A tyrosine lies on a helix of the bacterial ribosome-associated translation inhibitor RaiA, in a site where hydrophobic side chains sit among charged ones. A nanobody was varied against this site, each design being compared with the best so far, termed the parent. All structures and binding outcomes described here were predicted by computation, and none came from an assay. Both chains are numbered sequentially, without antibody-specific numbering.

Target sequence: MRITARNFELTETLREYISKRLGHLNRYSDHIIDSEIILIEERGQYKGEMIVKVKGRTIKAETKDNDVLKVVDELKDIVIRELKKYEEKLKDHRR

Starting nanobody: EVQLVESGGGLVQAGGSLRLSCVASGIDLDDNALAWYRQPPGNERDWVATILDDLILFADSVKGRFTVSRDNAKNTLYLQMNSLEPEDTATYYCWDYDEKIWGQGTLVTVSS

Co-folded model of the target and the binder:
């Protein structure tokens, strides 16, 4: 997973936290092609965007909080929910 | 039922120390990402520290003064607060990132 930080320092500890929290999306789908997270600091607020490319579709999540760790965890929850929906649609169409 | 219950708050003089506890019931804390937050009177809830496995992150305002630990046998998260300042006055909450639950809070008042 590619991690991009803009307007703030991505410390080694924060990079390791993000990698641990987001490192196992393949538990929810075998169809993941690529994933990235983009974090931007704006006046004490953090905007986060996560892009997960799956076969035939791109999942995009975004959120905002004054706590960058909550941004990471909210993006995780959104993406997992969307991956589960994507996998359920594939099951409904398998014949 | 899943609950987090904070305790250990109270009145302490500046320069003093206090240890807060957050006891979980209905869940195991073992592998969860956990945090301490605080809400000063009349203000928003601010992040204090996060623990995930052996990773611990601190807000700049508390680095070097606060430590975090957990005791998995007691299903408890701790916040050790040293060199307390009046600006540390707040209601302290624990947060479980995986369960998305808050505790009820424990009040810490630091007087000069």
């Amino acid at each position: 997973m590619r991690i991009t930080a803009r307007n703030f320092e991505l410390t080694e500890t924060l990079r390791e936290y993000i990698s641990k929290r987001l490192g196992h999306l393949n538990r929810y789908s075998d169809h993941i092609i690529d994933s990235e997270i983009i974090l931007i600091e704006e006046r004490g607020q953090y905007k986060g965007e996560m892009i997960v490319k799956v076969k035939g579709r791109t999942i995009k999540a975004e959120t905002k909080d004054n706590d960058v760790l909550k941004v990471v965890d909210e993006l995780k929850d959104i993406v997992i929910r969307e991956l589960k929906k994507y996998e359920e649609k594939l099951k409904d169409h398998r014949r | 039922e899943v609950q987090l219950v904070e305790s250990g708050g109270g009145l302490v003089q500046a320069g003093g120390s206090l240890r807060l506890s957050c006891v979980a019931s209905g869940i195991d804390l073992d592998d969860n990402a956990l945090a301490w937050y605080r809400q000063p009177p009349g203000n928003e809830r601010d992040w204090v520290a996060t623990i995930l496995d052996d990773l611990i992150l601190f807000a700049d305002s508390v680095k070097g003064r606060f430590t975090v630990s957990r005791d998995n046998a007691k299903n408890t998260l701790y916040l050790q607060m040293n060199s307390l300042e009046p600006e540390d006055t707040a209601t302290y909450y624990c947060w479980d990132y995986d369960e998305k639950i808050w505790g009820q809070g424990t009040l810490v008042t630091v007087s000069s």

## Design 1: Y97H/K100R

In the binder's CDR3, Tyr97 lay against the target's Leu69, Lys70 and Asp73, and Lys100 formed a salt bridge with its Asp77. Y97H/K100R was predicted to strengthen binding and became the parent. His97 hydrogen-bonded to the target's Asp73 and, through backbone, Arg21, while Arg100 paired with both Glu74 and Asp77. Either swap may have helped by offering hydrogen-bond donors to this acidic stretch.

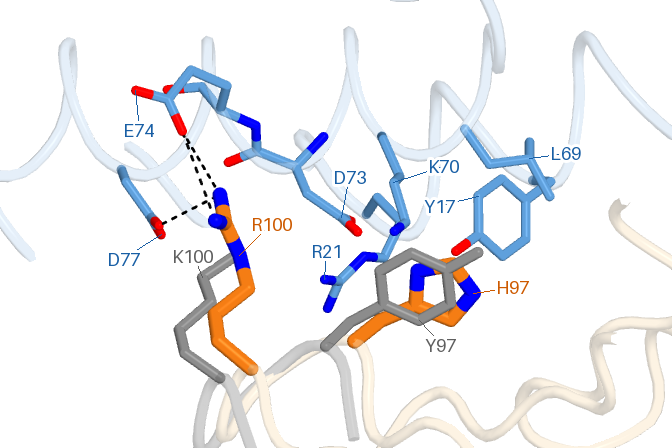
Y97H/K100R near target Arg21, Asp73, Glu74 and Asp77, with old side chains gray, new ones orange and target residues blue. These views use one predicted model apiece and draw its polar contacts as dashes; some don't hold up in repeat predictions, and the text doesn't count them.

## Design 2: L57A/H97W

The binder's Leu57, in CDR2, covered the target's Thr13, Leu14, Tyr17 and Leu69, while His97 bonded to Arg21 and Asp73. L57A/H97W tended to worsen modelled binding greatly, and no reliable pose emerged. Alanine may have left the hydrophobic patch uncovered, or tryptophan may have crowded its neighbours.

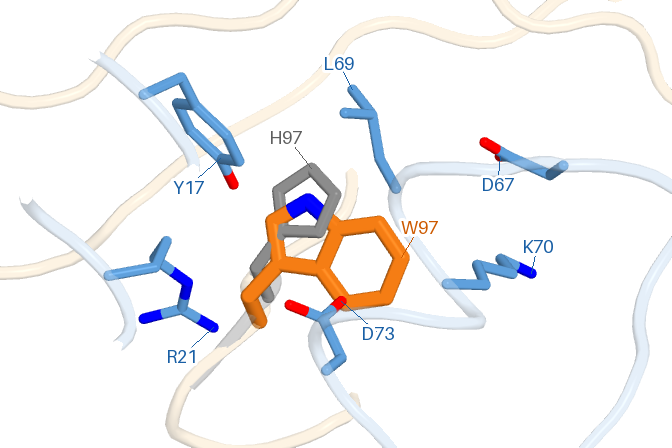
H97W laid onto the parent's pose, near target Leu69 and Asp73.

## Design 3: N32D/L55T

The binder's Asn32, in CDR1, had no lasting contact, and Leu55, in CDR2, rested on the target's Glu16 and Tyr17. Applied to the parent, N32D/L55T favored predicted binding and was kept. Asp32 stayed out of contact, whereas Thr55 still met Tyr17 and hydrogen-bonded to the target's Lys20. A small hydroxyl side chain plausibly suited this polar edge.

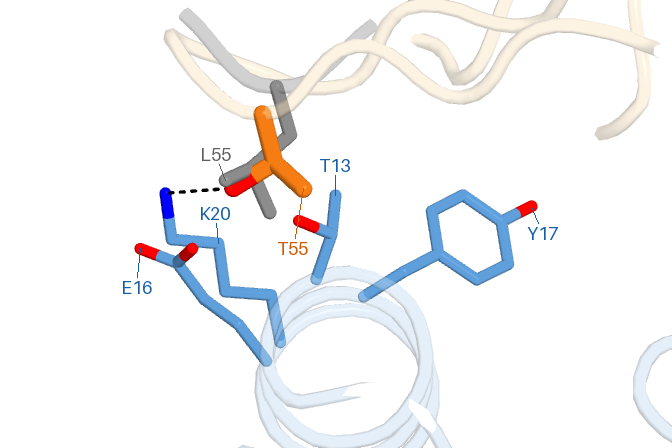
L55T beside target Glu16, Tyr17 and Lys20.

## Design 4: I56T/H97Y

The binder's Ile56 only grazed the target's Thr13, while His97 bonded to Arg21 and Asp73. With I56T/H97Y, binding was expected to decrease relative to the parent. Thr56 remained peripheral, and Tyr97 touched the target's Leu69 and Asp73 without the histidine's hydrogen bonds. Their loss, with that of the binder's Asp53 salt bridge to Lys20, probably contributed.

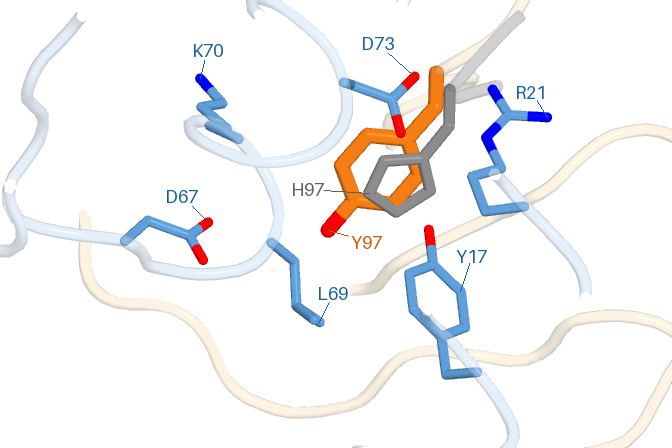
H97Y near target Arg21, Leu69 and Asp73.

## Design 5: L34M/L57F

The binder's Leu34 made no persistent contact, while Leu57 occupied the hydrophobic patch around the target's Tyr17. For L34M/L57F, the modelled interface bound far worse. Met34 stayed out of contact, and Phe57 met the target's Val68 in a shifted pose. The move may have cost more than it returned, since packing on the target's Arg21 and the binder's Asp54 salt bridge to Lys20 were lost.

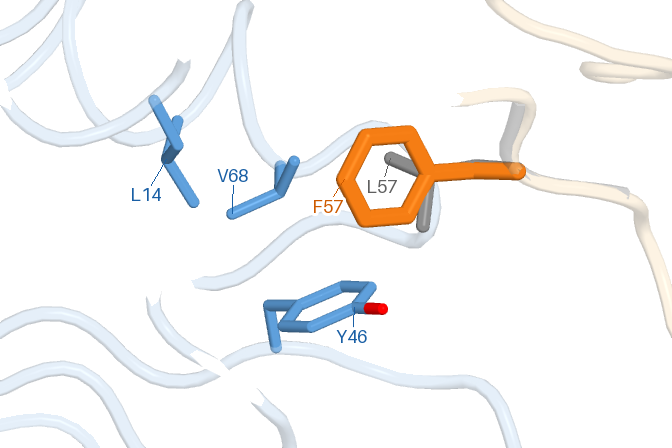
L57F near target Leu14, Tyr46 and Val68, with the parent laid onto the new pose.

## Design 6: T55H/L57D

The binder's Thr55 touched the target's Tyr17 and bonded to Lys20, and Leu57 filled the adjoining patch. T55H/L57D was predicted to weaken binding. The binder slid toward the target's Asn66 and Asp67, leaving His55 on Thr13 and Asp57 just brushing Tyr46. A carboxylate was probably a poor cover for hydrophobic surface.

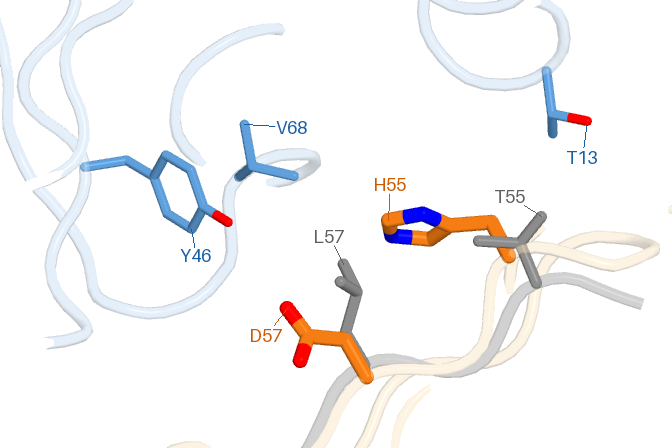
T55H/L57D near target Thr13, Tyr46 and Val68, with the parent laid onto the new pose.

## Design 7: L52V/L57G

In CDR2, the binder's Leu52 lay along the target's Tyr17, Lys20 and Arg21, and Leu57 also pressed on Tyr17. L52V/L57G tended to worsen computed binding sharply. The pose moved, Val52 reached only the target's Thr13, and Gly57 held no stable contact. Shortening both side chains likely removed too much nonpolar packing.

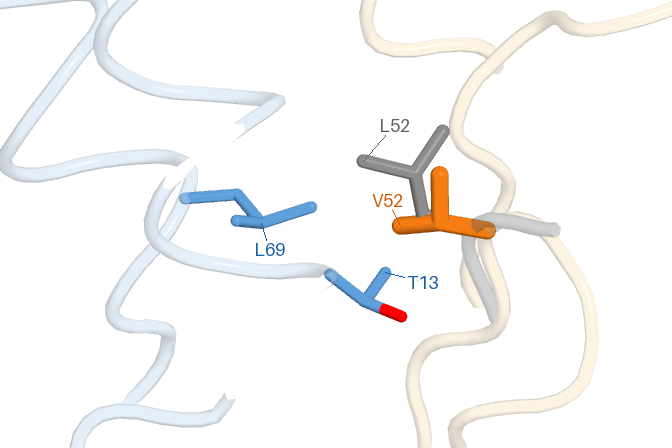
L52V near target Thr13 and Leu69, with the parent laid onto the new pose.

## Design 8: L52G/L57R

The same binder leucines, both resting on the target's Tyr17, were exchanged for glycine and arginine. Applied to the parent, L52G/L57R strongly disfavored predicted binding, and the complex could not be placed with confidence. Removing one side chain and charging the other presumably left the hydrophobic patch without a partner.

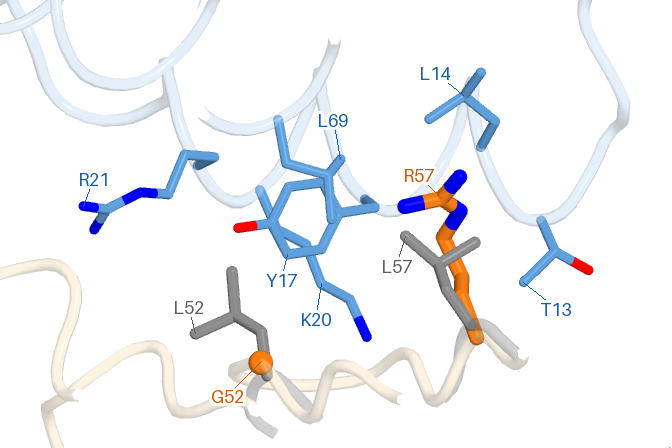
L52G/L57R laid onto the parent's pose, near target Leu14, Tyr17 and Leu69.

## Design 9: L57Y/H97Y

The binder's Leu57 still covered the patch around the target's Tyr17, and His97 bonded to Arg21 and Asp73. With L57Y/H97Y, binding was expected to increase, and this design became the parent.

The pose shifted, bringing the binder's Tyr57 onto the target's Val68 and Trp47 onto Asn66 and Asp67. The binder's Tyr97 kept the backbone bond to Arg21, packed on Leu69 and hydrogen-bonded to Asp67. Since H97Y had also appeared in the weaker design 4, its value probably depended on a pose that put Asp67 within reach.

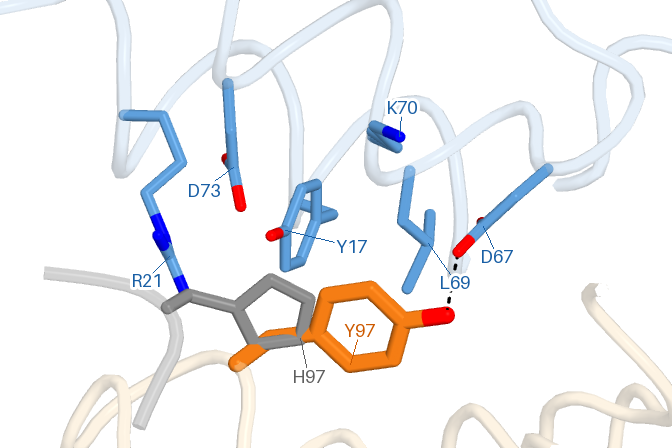
H97Y near target Arg21, Asp67 and Leu69.

## Design 10: L52F/Y57F

The binder's Leu52 now sat among the target's Thr13, Tyr17 and Leu69, with Tyr57 on Val68. For L52F/Y57F, the predicted interface bound worse. Phe52 lay along the helix from the target's Thr13 to Lys20, and Phe57 moved to Thr13. Losing their contacts with Leu69 and Val68 may have loosened the grip on that second helix.

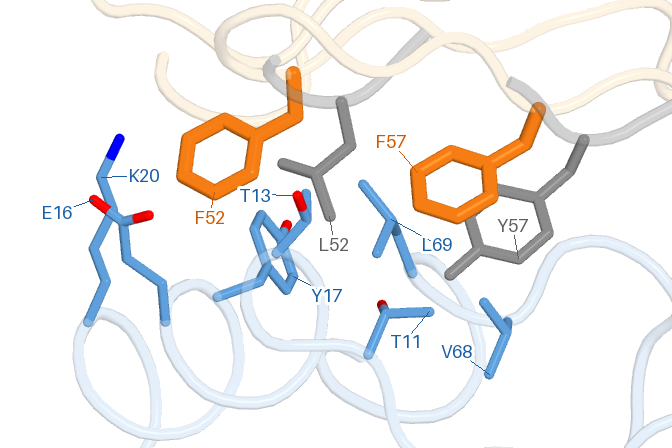
L52F/Y57F near target Thr13, Tyr17, Val68 and Leu69.

## Design 11: A33P/D53G/E99R

The binder's Ala33, in CDR1, touched the target's Tyr17, Asp53 touched Thr13, and Glu99, in CDR3, had no regular partner. A33P/D53G/E99R was predicted to strengthen binding and was carried forward. Pro33 remained on Tyr17, Gly53 scarcely met Thr13, Arg99 found no partner, and the binder's Asp98 lost a salt bridge to Lys20. The contacts did not explain the gain, though loop shape or overall charge might have mattered.

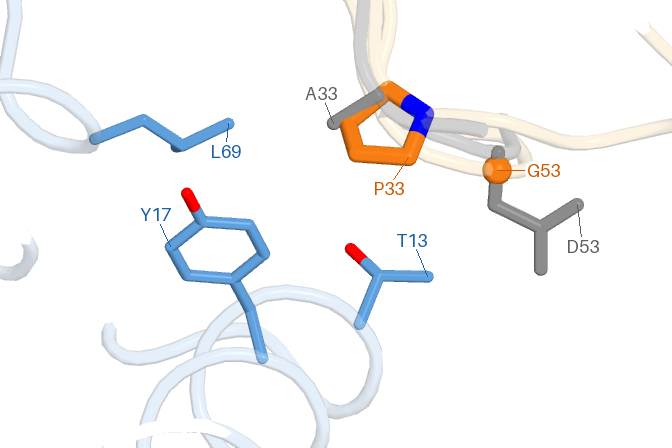
A33P/D53G near target Thr13, Tyr17 and Leu69.

## Design 12: T55N/Y97K

The binder's Thr55 now hydrogen-bonded to the target's Thr13, while Tyr97 engaged Arg21, Asp67 and Leu69. T55N/Y97K tended to worsen modelled binding severely, leaving no dependable pose. A flexible lysine probably could not replace both ring and hydroxyl, although Asn55 may share responsibility.

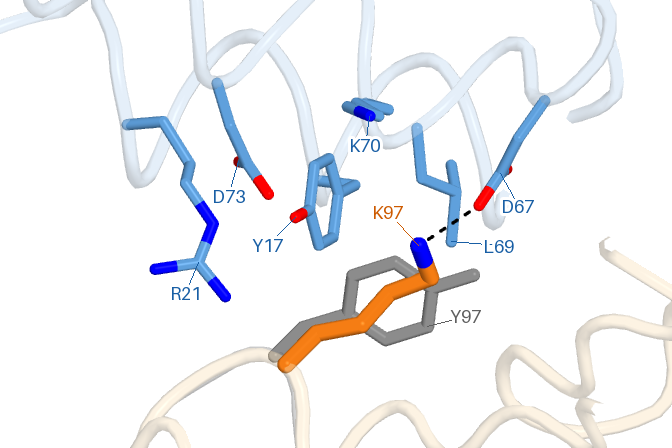
Y97K near target Arg21, Asp67 and Leu69.

## Design 13: D30E/F58Y/R100K

The binder's Asp30 and Phe58 had no sustained contacts, and Arg100 paired with the target's Asp77. Applied to the parent, D30E/F58Y/R100K was roughly neutral for predicted binding and was not adopted. Glu30 and Tyr58 stayed clear of the target, and Lys100 only skimmed Asp77, suggesting that this salt bridge contributed modestly.

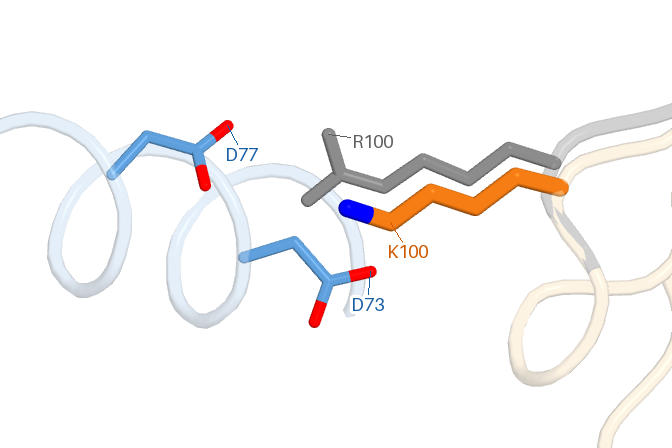
R100K near target Asp73 and Asp77.

## Design 14: P33M/G53S/Y97F

The binder's Pro33 rested on the target's Tyr17, Gly53 grazed Thr13, and Tyr97 bonded to Arg21 and Asp67. With P33M/G53S/Y97F, binding was expected to fall far below the parent's, and no credible pose was found. Phenylalanine lacks the hydroxyl that could bond to Asp67, but the other swaps might also have disturbed the loops.

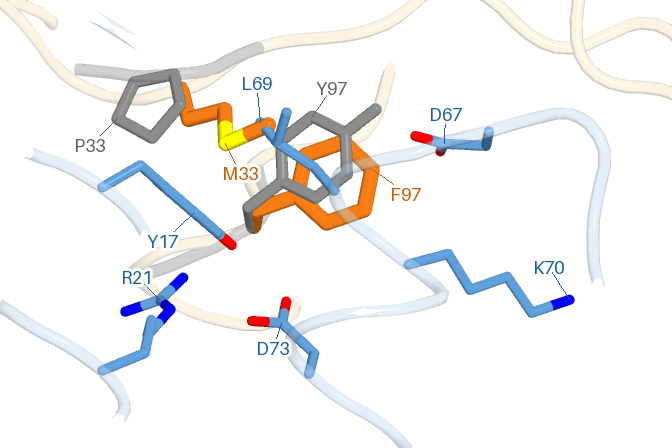
P33M and Y97F laid onto the parent's pose, near target Tyr17, Asp67 and Leu69.

## Design 15: Y97F/D98E/R100W

Alongside Tyr97 and its bond to the target's Asp67, the binder's Asp98 and Arg100 formed salt bridges with Arg21 and Asp77, respectively. For Y97F/D98E/R100W, the computed interface bound far worse, and its geometry was uncertain. The recurrence of Y97F pointed to the missing hydroxyl, though a longer acid and a lost positive charge were also possible causes.

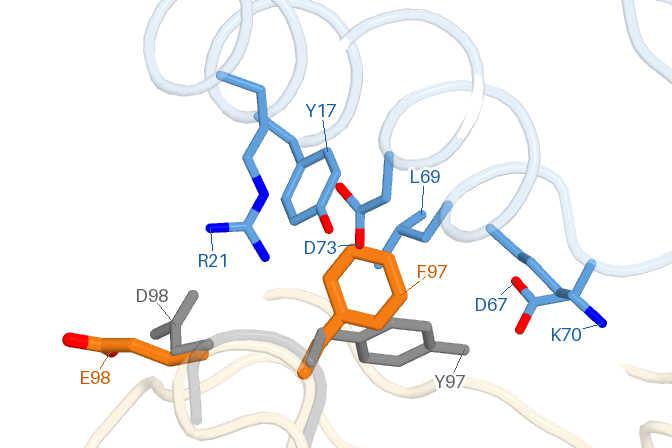
Y97F and D98E laid onto the parent's pose, near target Arg21 and Asp67.

## Design 16: T50V/Y57M

In CDR2, the binder's Thr50 touched the target's Leu69, and Tyr57 touched Val68. T50V/Y57M was predicted to weaken binding greatly. Val50 moved onto the target's Tyr17 and Met57 onto Thr13, Tyr17 and Leu69, while the binder's Trp47 left Asn66 and Asp67. This resembled the starting pose, suggesting that the replaced residues had helped hold the newer one.

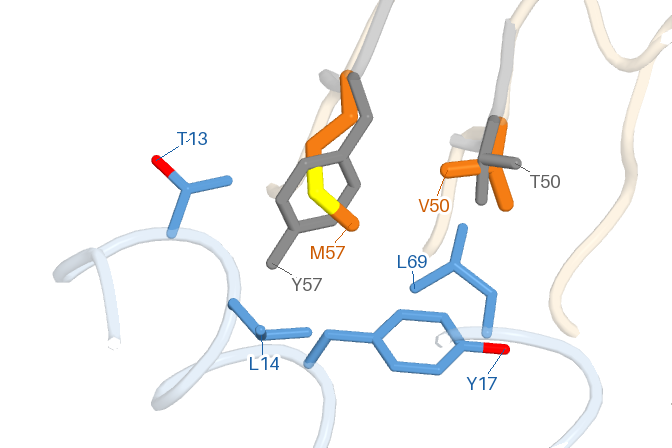
T50V/Y57M near target Thr13, Tyr17 and Leu69, with the parent laid onto the new pose.

## Design 17: D54E/T55K/D98R

The binder's Asp54 brushed the target's Thr13, Thr55 hydrogen-bonded to it, and Asp98 paired with Arg21. D54E/T55K/D98R tended to worsen predicted binding. Glu54 and Lys55 made no lasting contacts, Arg98 hardly touched Arg21, and the binder's Arg100 came close to that same positive residue. Repulsion in place of a salt bridge, together with the lost hydrogen bond, was a likely explanation.

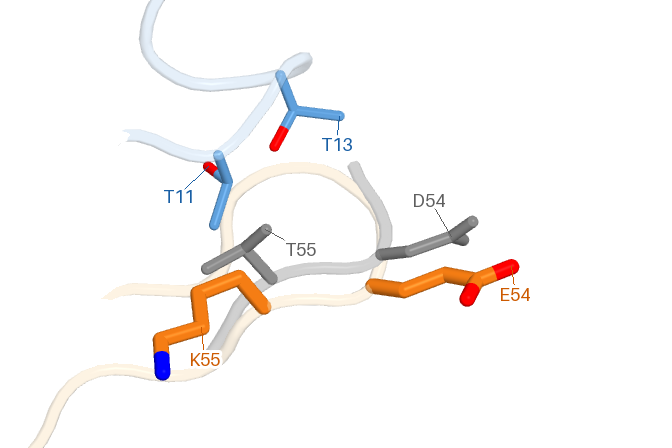
D54E/T55K near target Thr11 and Thr13.

## Design 18: T55I/R100K

The binder's Thr55 bonded to the target's Thr13, and Arg100 paired with Asp77. Applied to the parent, T55I/R100K disfavored modelled binding. Lys100 kept the salt bridge, whereas Ile55 touched Thr13 without a hydrogen bond. As R100K had been tolerated in design 13, the missing hydroxyl was the likelier cause.

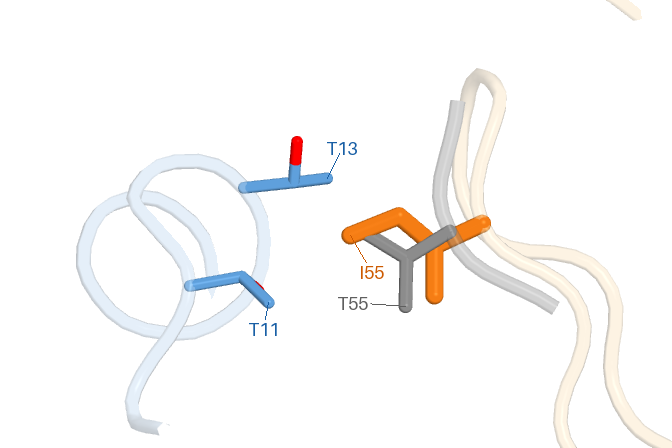
T55I near target Thr11 and Thr13.

## What the site favored

Design 11 was the best overall, with a confidently modelled interface and far better predicted binding than the start. It carried N32D/A33P/D53G/L55T/L57Y/E99R/K100R, position 97 having returned to tyrosine.

Final nanobody: EVQLVESGGGLVQAGGSLRLSCVASGIDLDDDPLAWYRQPPGNERDWVATILGDTIYFADSVKGRFTVSRDNAKNTLYLQMNSLEPEDTATYYCWDYDRRIWGQGTLVTVSS

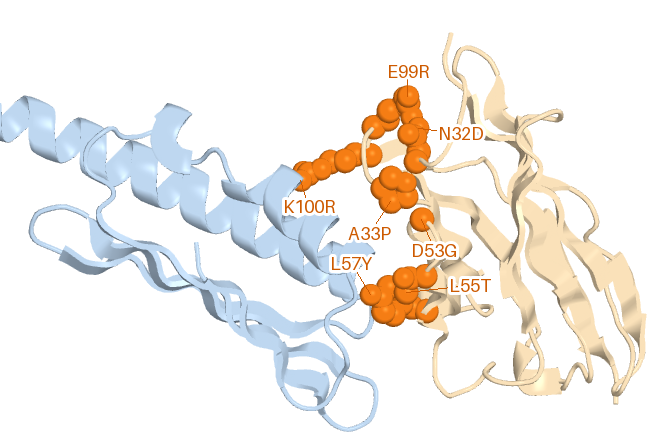
The final complex, with the target pale blue, the binder pale orange and side chains that differ from the start as orange spheres.

The predictions favored a nonpolar centre, with the binder's Leu52 covering the target's Thr13, Leu14, Tyr17 and Leu69, flanked by Pro33 on Tyr17 and Thr50 on Leu69. The binder's Tyr57 on Val68 and Tyr97 bonded to Asp67 succeeded as a pair, with framework Tyr37 and Trp47 also engaging Asp67. At the rim, the models preferred a small hydroxyl side chain at binder position 55 for the target's Thr13, an aspartate at 98 for Arg21 and, less strictly, a positive residue at 100 for Asp77.

The predictions argued against replacing the binder's Leu52, placing small or charged residues at 57, removing the hydroxyl at 55 or 97 in the final pose, and bringing positive charge near the target's Arg21. Because every swap was made alongside others, these preferences remained inferences about individual positions.